The target is a TonB domain protein from Pseudomonas.

Target sequence: MNNSPPVYPPAAARRHQEGTTLLRVHVLPSGRTDQVQVLQSSGVPALDEAAQAAVRQWTFIPAKRGDTPVEGWVNVPLAFKLAP

Starting minibinder: SFREEARISIELNFNYAKVQFTNALRRLKERGEFTEENIERALAKQKELAMIFLKDALADLEKEEDKAIFIELFEKGYEELKKAFAEIIERFRQ

Here is the predicted structure of the unmutated complex.
Amino acid sequence: MNNSPPVYPPAAARRHQEGTTLLRVHVLPSGRTDQVQVLQSSGVPALDEAAQAAVRQWTFIPAKRGDTPVEGWVNVPLAFKLAP
Amino acid sequence: SFREEARISIELNFNYAKVQFTNALRRLKERGEFTEENIERALAKQKELAMIFLKDALADLEKEEDKAIFIELFEKGYEELKKAFAEIIERFRQ
Repeated sequence: MNNSPPVYPPAAARRHQEGTTLLRVHVLPSGRTDQVQVLQSSGVPALDEAAQAAVRQWTFIPAKRGDTPVEGWVNVPLAFKLAP
Repeated sequence: SFREEARISIELNFNYAKVQFTNALRRLKERGEFTEENIERALAKQKELAMIFLKDALADLEKEEDKAIFIELFEKGYEELKKAFAEIIERFRQ
């Protein structure tokens, strides 16, 4: 799936704030998500918010029971790094 | 059951791993960097992420029998994931 990366918040970029947000994402049988939780904060709330905003729009490949798609949870790490 | 819930969790996370790996190889090919060294680095990155997933999942479990079940299913699933990664690599070589 072509999922858009999170938008680097401009204020965080100006302050050279980096980190990794670990999200716990509930995936519906459709592959859409209806819940996004921060499992581990990056230490920067703006980065965590950007990560959540991006992932809410993503589509995932659901798990199946036999041929039937089922809901479940997936861990999604999102790293925020600035170019050297 | 816990066993079925664990199976579903592993499948979802490994589905995501396959997407991440596919995207990584696509980027390597687009940049003219589709070399054996960089493919091995992409594989190592996916192994690192899989181990983080396992560590986090086991940390949520209290019963040792549940941990043993999760590890068993994880190991079986990871062997299948490695086969899937090999198939993905071959597709990009064509």

Every structure and binding outcome here is predicted by computation rather than measured.

## Trial 1: I8W

What is the predicted binding outcome of I8W?

Result: A large reduction. In the binder's first helix, I8 rests against target V70. With tryptophan there, the model cannot place the binder with confidence. The bulky ring probably does not fit where isoleucine does. The starting design remains the current lead.

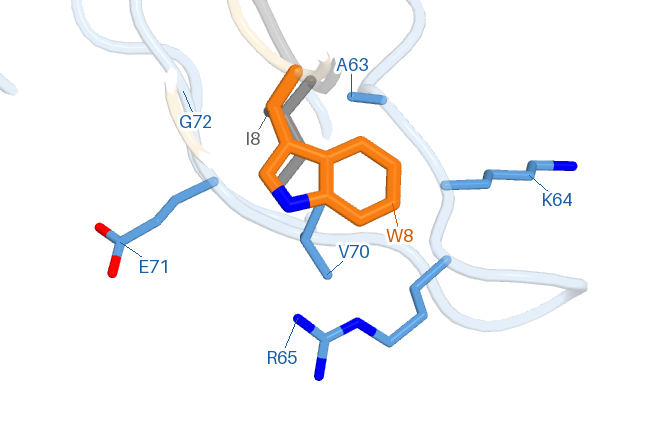
I8W near target A63 and V70, with the old side chain in gray, the new one in orange and target residues in blue. Only one of the repeated predictions is pictured each time, with dashes for its possible hydrogen bonds; some don't hold up in repeat predictions, and the text doesn't count them.

## Trial 2: V19Q

After V19Q, how well is this binder expected to bind?

Result: Probably better than before. V19, in the first helix, leans on target I61. Glutamine instead hydrogen-bonds to the backbone of target T59, suggesting that its longer, polar side chain can reach a partner in this loop. V19Q joins the current lead.

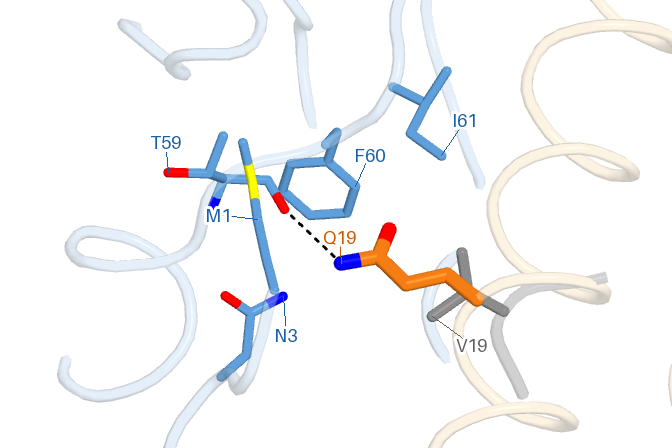
V19Q beside target T59, F60 and I61.

## Trial 3: R7P

In the computational model, does R7P tighten or loosen the complex?

Result: It loosens the complex. Binder R7 hydrogen-bonds to the backbone of target K64, whereas proline makes no lasting contact. Proline also lacks a backbone amide hydrogen and may distort the first helix. R7 stays.

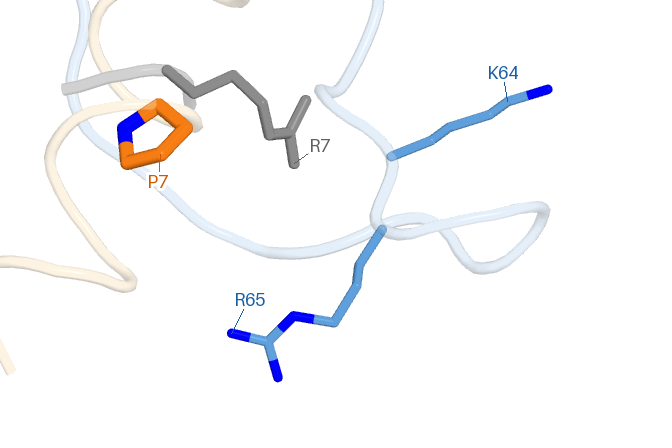
R7P beside target K64 and R65.

## Trial 4: Q19Y

What does Q19Y do to predicted binding?

Result: It reduces it. Tyrosine trades the hydrogen bond to target T59 for packing against target M1 and N3, and binder N15 loses its bond to the backbone of target P62. The new packing seems a poor exchange for those bonds. The current lead keeps Q19.

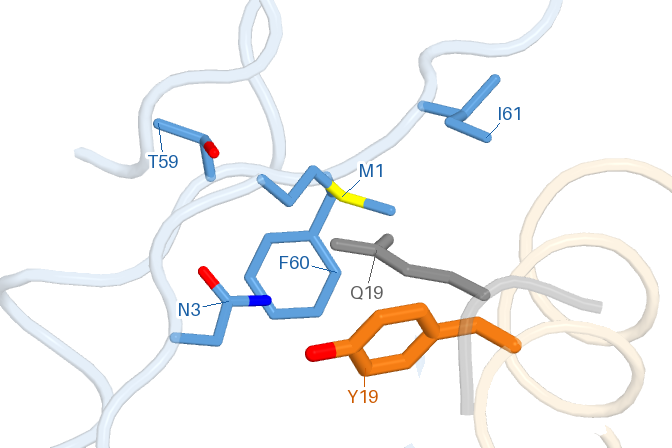
Q19Y with target M1, N3 and T59.

## Trial 5: E4S

After E4S, how well is the binder predicted to bind?

Result: Probably less well than before. E4, early in the first helix, forms a salt bridge with target R65. Serine still hydrogen-bonds to that arginine but is short and neutral, so the lost charge pairing is the likely cost. E4 stays.

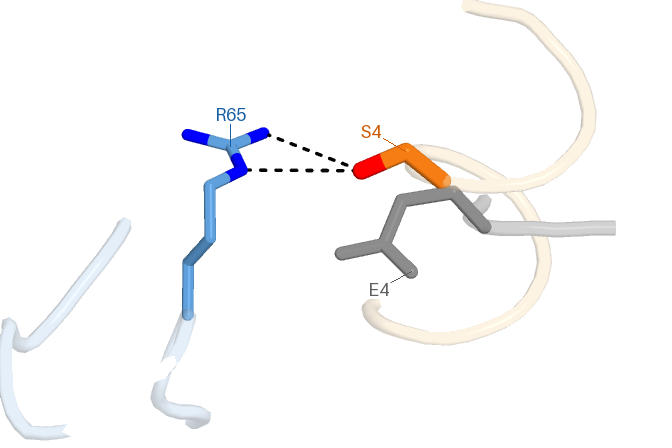
E4S beside target R65.

## Trial 6: D60E

Does D60E tighten or loosen the modelled complex?

Result: It tightens the complex. D60, in the binder's second helix, has no consistent partner on the target. Glutamate, one carbon longer, just grazes target L39, which is too little to explain the gain. D60E is carried forward.

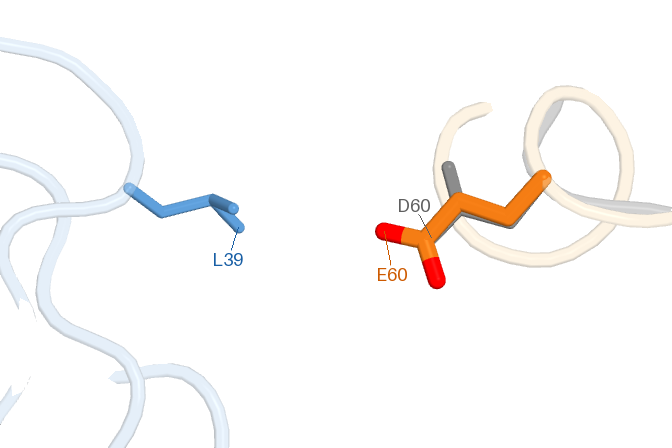
D60E near target L39.

## Trial 7: Y16M

What is the computed binding outcome of Y16M?

Result: No meaningful shift. Y16, in the first helix, lies against target W58, F60, V74 and V76, and methionine keeps only F60. Other contacts rearrange: binder I8, L12 and E60 gain some, while L12 and N13 lose others. The gains may offset the losses. The current lead is unchanged.

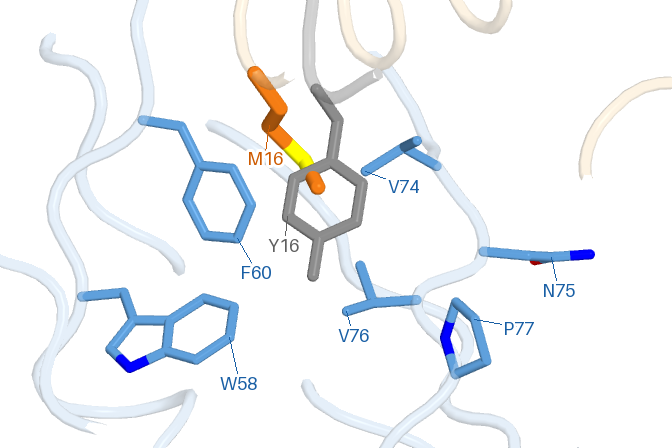
Y16M among target W58, F60, V74 and V76.

## Trial 8: N15D

With N15D, how well is the binder expected to bind?

Result: Probably far less well than before. N15, in the first helix, touches target I61 and hydrogen-bonds to the backbone of I61 and P62. Aspartate holds none of these contacts, probably because it cannot donate hydrogen bonds and brings a negative charge near backbone oxygens. N15 stays.

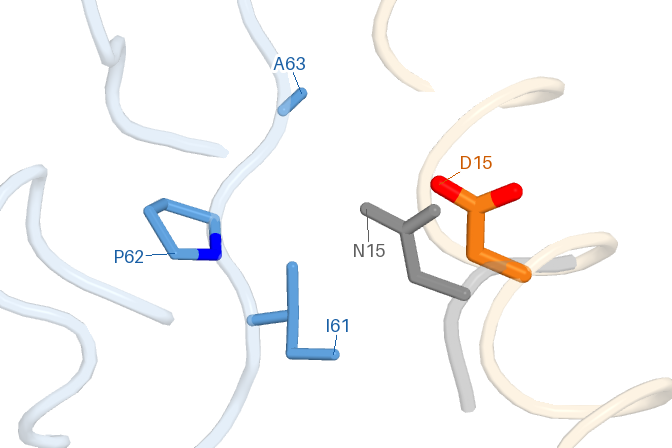
N15D beside target I61, P62 and A63.

## Trial 9: E11H

In the model, does E11H tighten or loosen the complex?

Result: It loosens it greatly. E11, in the first helix, lies against target A63 and hydrogen-bonds to the backbone of target K64. Histidine does neither. Binder R7 also loses target K64, and binder N15 loses target I61, so the ring appears to unsettle the grip along this loop. The swap is dropped.

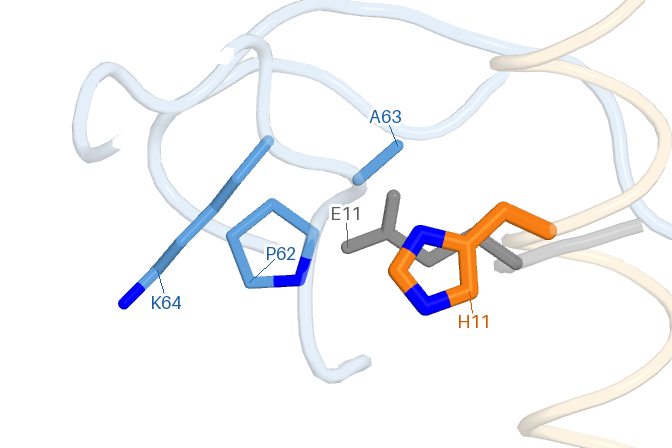
E11H beside target P62, A63 and K64.

## Trial 10: E4Q

What is the predicted binding outcome of E4Q?

Result: A reduction. The binder's salt bridge with target R65 fades to a glancing contact. Glutamine is about the size of glutamate but neutral, so together with E4S this points to charge as what matters here. The current lead keeps E4.

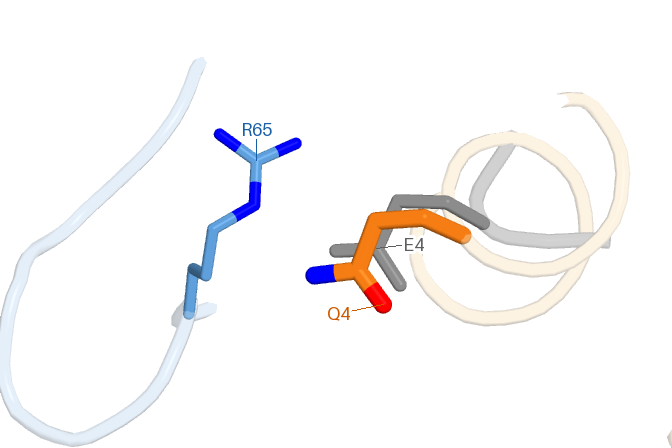
E4Q beside target R65.

## Trial 11: N13Y

After N13Y, how well does the binder bind in the model?

Result: Probably better than before. N13, in the first helix, touches target V74 and hydrogen-bonds to the backbone of target W73 and N75. Tyrosine keeps only the V74 packing, but binder S9 now bonds to the W73 backbone. Binder I8 gains target A63, and binder L12 gains V74 as Y16 loses it. The helix may be settling into a better fit. N13Y joins the current lead.

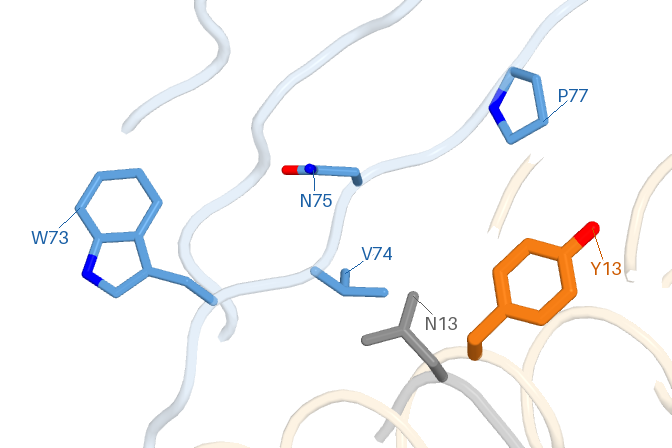
N13Y along target W73, V74 and N75.

## Trial 12: D56S

Does D56S tighten or loosen the predicted complex?

Result: It tightens the complex. D56, in the second helix, rests on target L22. Serine keeps that contact and adds a hydrogen bond to target N75. Binder F53 also meets N75, while binder E60 exchanges a bond to N75 for a salt bridge with target R24. A small, neutral side chain may let the helix sit better on these strands. D56S is kept.

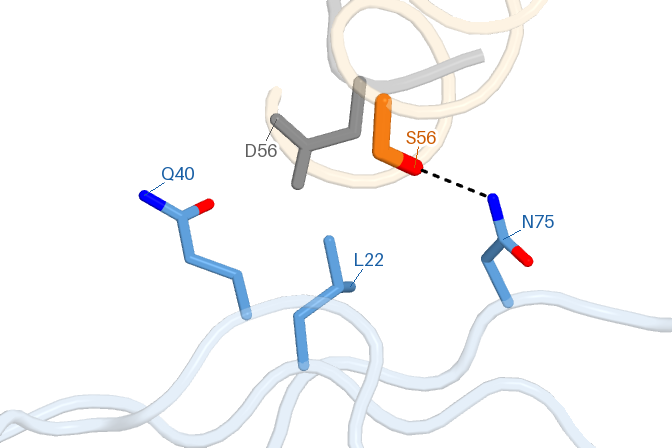
D56S with target L22, Q40 and N75.

## Trial 13: E60D

What does E60D do to computed binding?

Result: It brings no meaningful shift. The shorter aspartate gives up the salt bridge and only brushes target R24 and N75. That bridge seems to add little, and the advantage of glutamate in trial 6 may depend on the surrounding sequence. The current lead keeps E60.

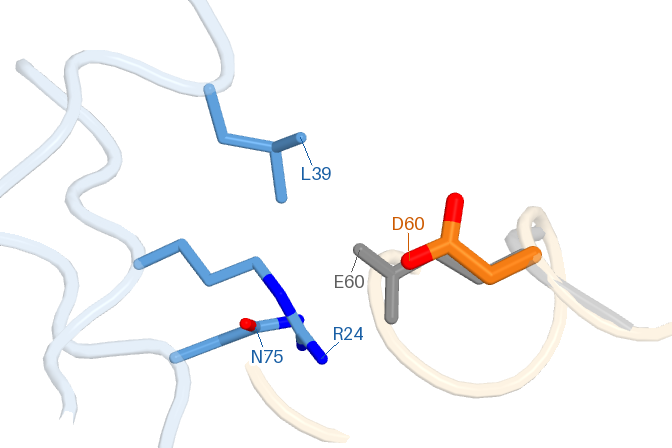
E60D near target R24, L39 and N75.

## Trial 14: E11M+L49M

After E11M+L49M, how well is the binder expected to bind?

Result: Probably about as well as before. Binder M11 loses the hydrogen bond to target K64 but still lies against A63. In the second helix, M49 meets target P77 as leucine does. Set beside E11H, this suggests that fit matters more than the bond at position 11, though neither swap is tested alone. Neither is kept.

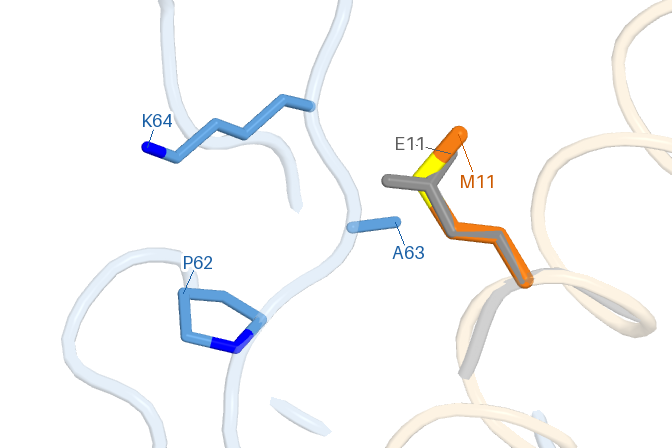
E11M beside target P62, A63 and K64.

## Trial 15: Y13F

In the model, does Y13F tighten or loosen the complex?

Result: Neither; predicted binding is about the same. Without its hydroxyl, the ring shifts its contact from target V74 to P77, and binder Y16 gains a hydrogen bond to the P77 backbone. The hydroxyl appears dispensable, but the current lead retains Y13.

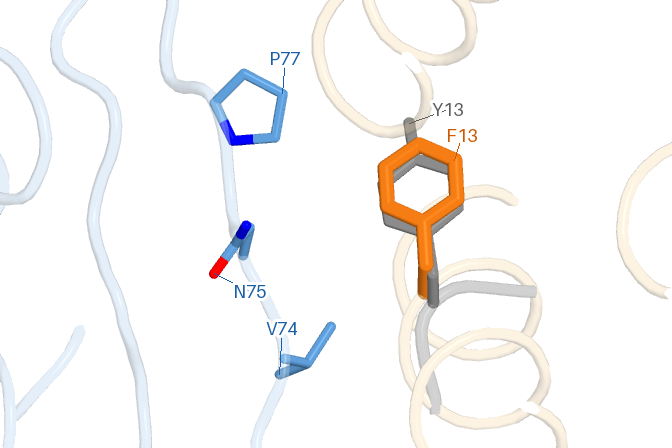
Y13F with target V74, N75 and P77.

## Trial 16: L12Q

What is the modelled binding outcome of L12Q?

Result: A reduction. L12, in the first helix, nestles among target V27, P62, A63, G72 and V74. Glutamine keeps all but G72, and binder Q19 and E60 gain hydrogen bonds to target T59 and N75. Burying a polar amide in this nonpolar pocket probably costs more than those bonds return. L12 stays.

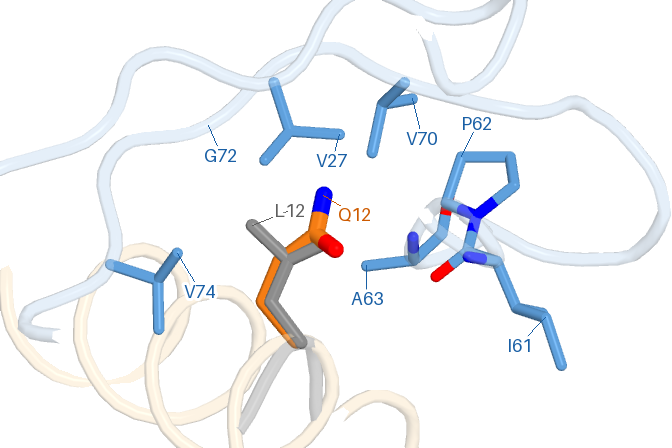
L12Q among target V27, P62, A63, G72 and V74.

## Trial 17: Y16L+K45L

After Y16L+K45L, how well is the binder predicted to bind?

Result: Probably better than before. Binder L16 keeps tyrosine's contacts with target W58, F60 and V76. In the second helix, L45 skims target A79 and K81, where lysine has no stable contact. Binder E48 gains a salt bridge with K81 and binder Y13 reaches target P77, though binder N15 loses its bond to target P62. Leucine may suit the nonpolar patch, and removing lysine may ease repulsion from K81, but the effects cannot be separated. Both swaps join the current lead.

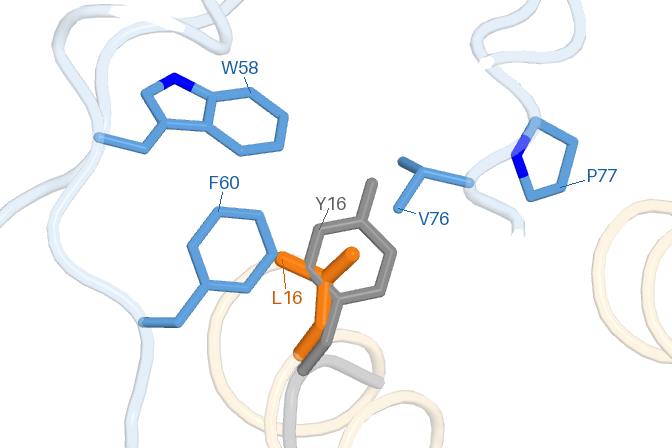
Y16L among target W58, F60, V76 and P77.

## Trial 18: S9E+E60D

Does S9E+E60D tighten or loosen the computed complex?

Result: Neither; modelled binding hardly changes. S9, in the first helix, hydrogen-bonds to the backbone of target W73. Glutamate instead lies along target W73 and V74, bonds to the N75 backbone and forms a salt bridge with R24. Binder position 60 loses its own R24 bridge and only grazes target L39 and N75. The changes may cancel, and neither is kept.

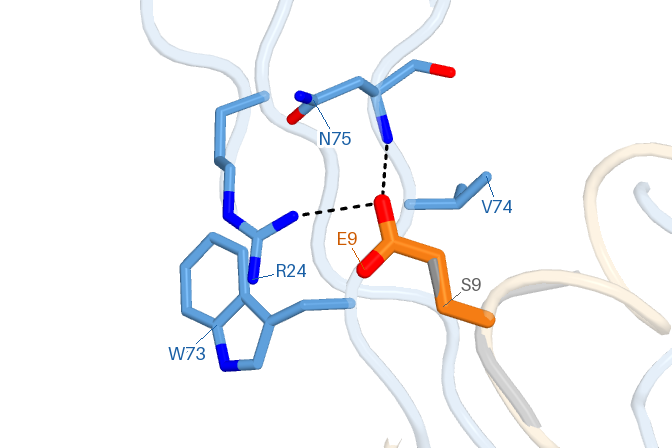
S9E with target R24, W73, V74 and N75.

## What this target wants from a binder

The best design carries N13Y+Y16L+V19Q+K45L+D56S+D60E. It is predicted to bind far better than the starting design, with a confidently modelled interface.

Final sequence: SFREEARISIELYFNLAKQQFTNALRRLKERGEFTEENIERALALQKELAMIFLKSALAELEKEEDKAIFIELFEKGYEELKKAFAEIIERFRQ

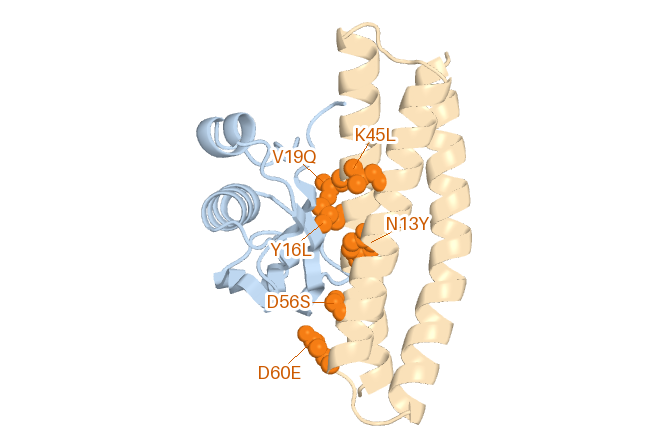
The whole final complex, with the target in pale blue, the binder in pale orange and side chains that differ from the start as orange spheres.

The predictions favor a first helix that combines nonpolar packing with well-placed polar groups. Binder I8, L12 and L16 supply aliphatic side chains, with an aromatic ring at 13 over target V74 and P77. Along the target loop from T59 to R65, they favor a negative charge at binder position 4, arginine at 7, a flexible chain such as glutamate at 11, and asparagine at 15. Glutamine is preferred at 19, although in the final model it rests on target I61 without the T59 bond.

On the second helix, the favored design has a small hydrogen-bonding side chain at 56, with L49 and I52 against target P77. Binder E48 and E60 pair with target K81 and R24, though aspartate serves about as well at 60 in later trials.

The predictions argue against a bulky ring at binder position 8, histidine at 11 and aspartate at 15 most strongly. They also disfavor a neutral residue at 4, proline at 7, a polar amide at 12 and tyrosine at 19.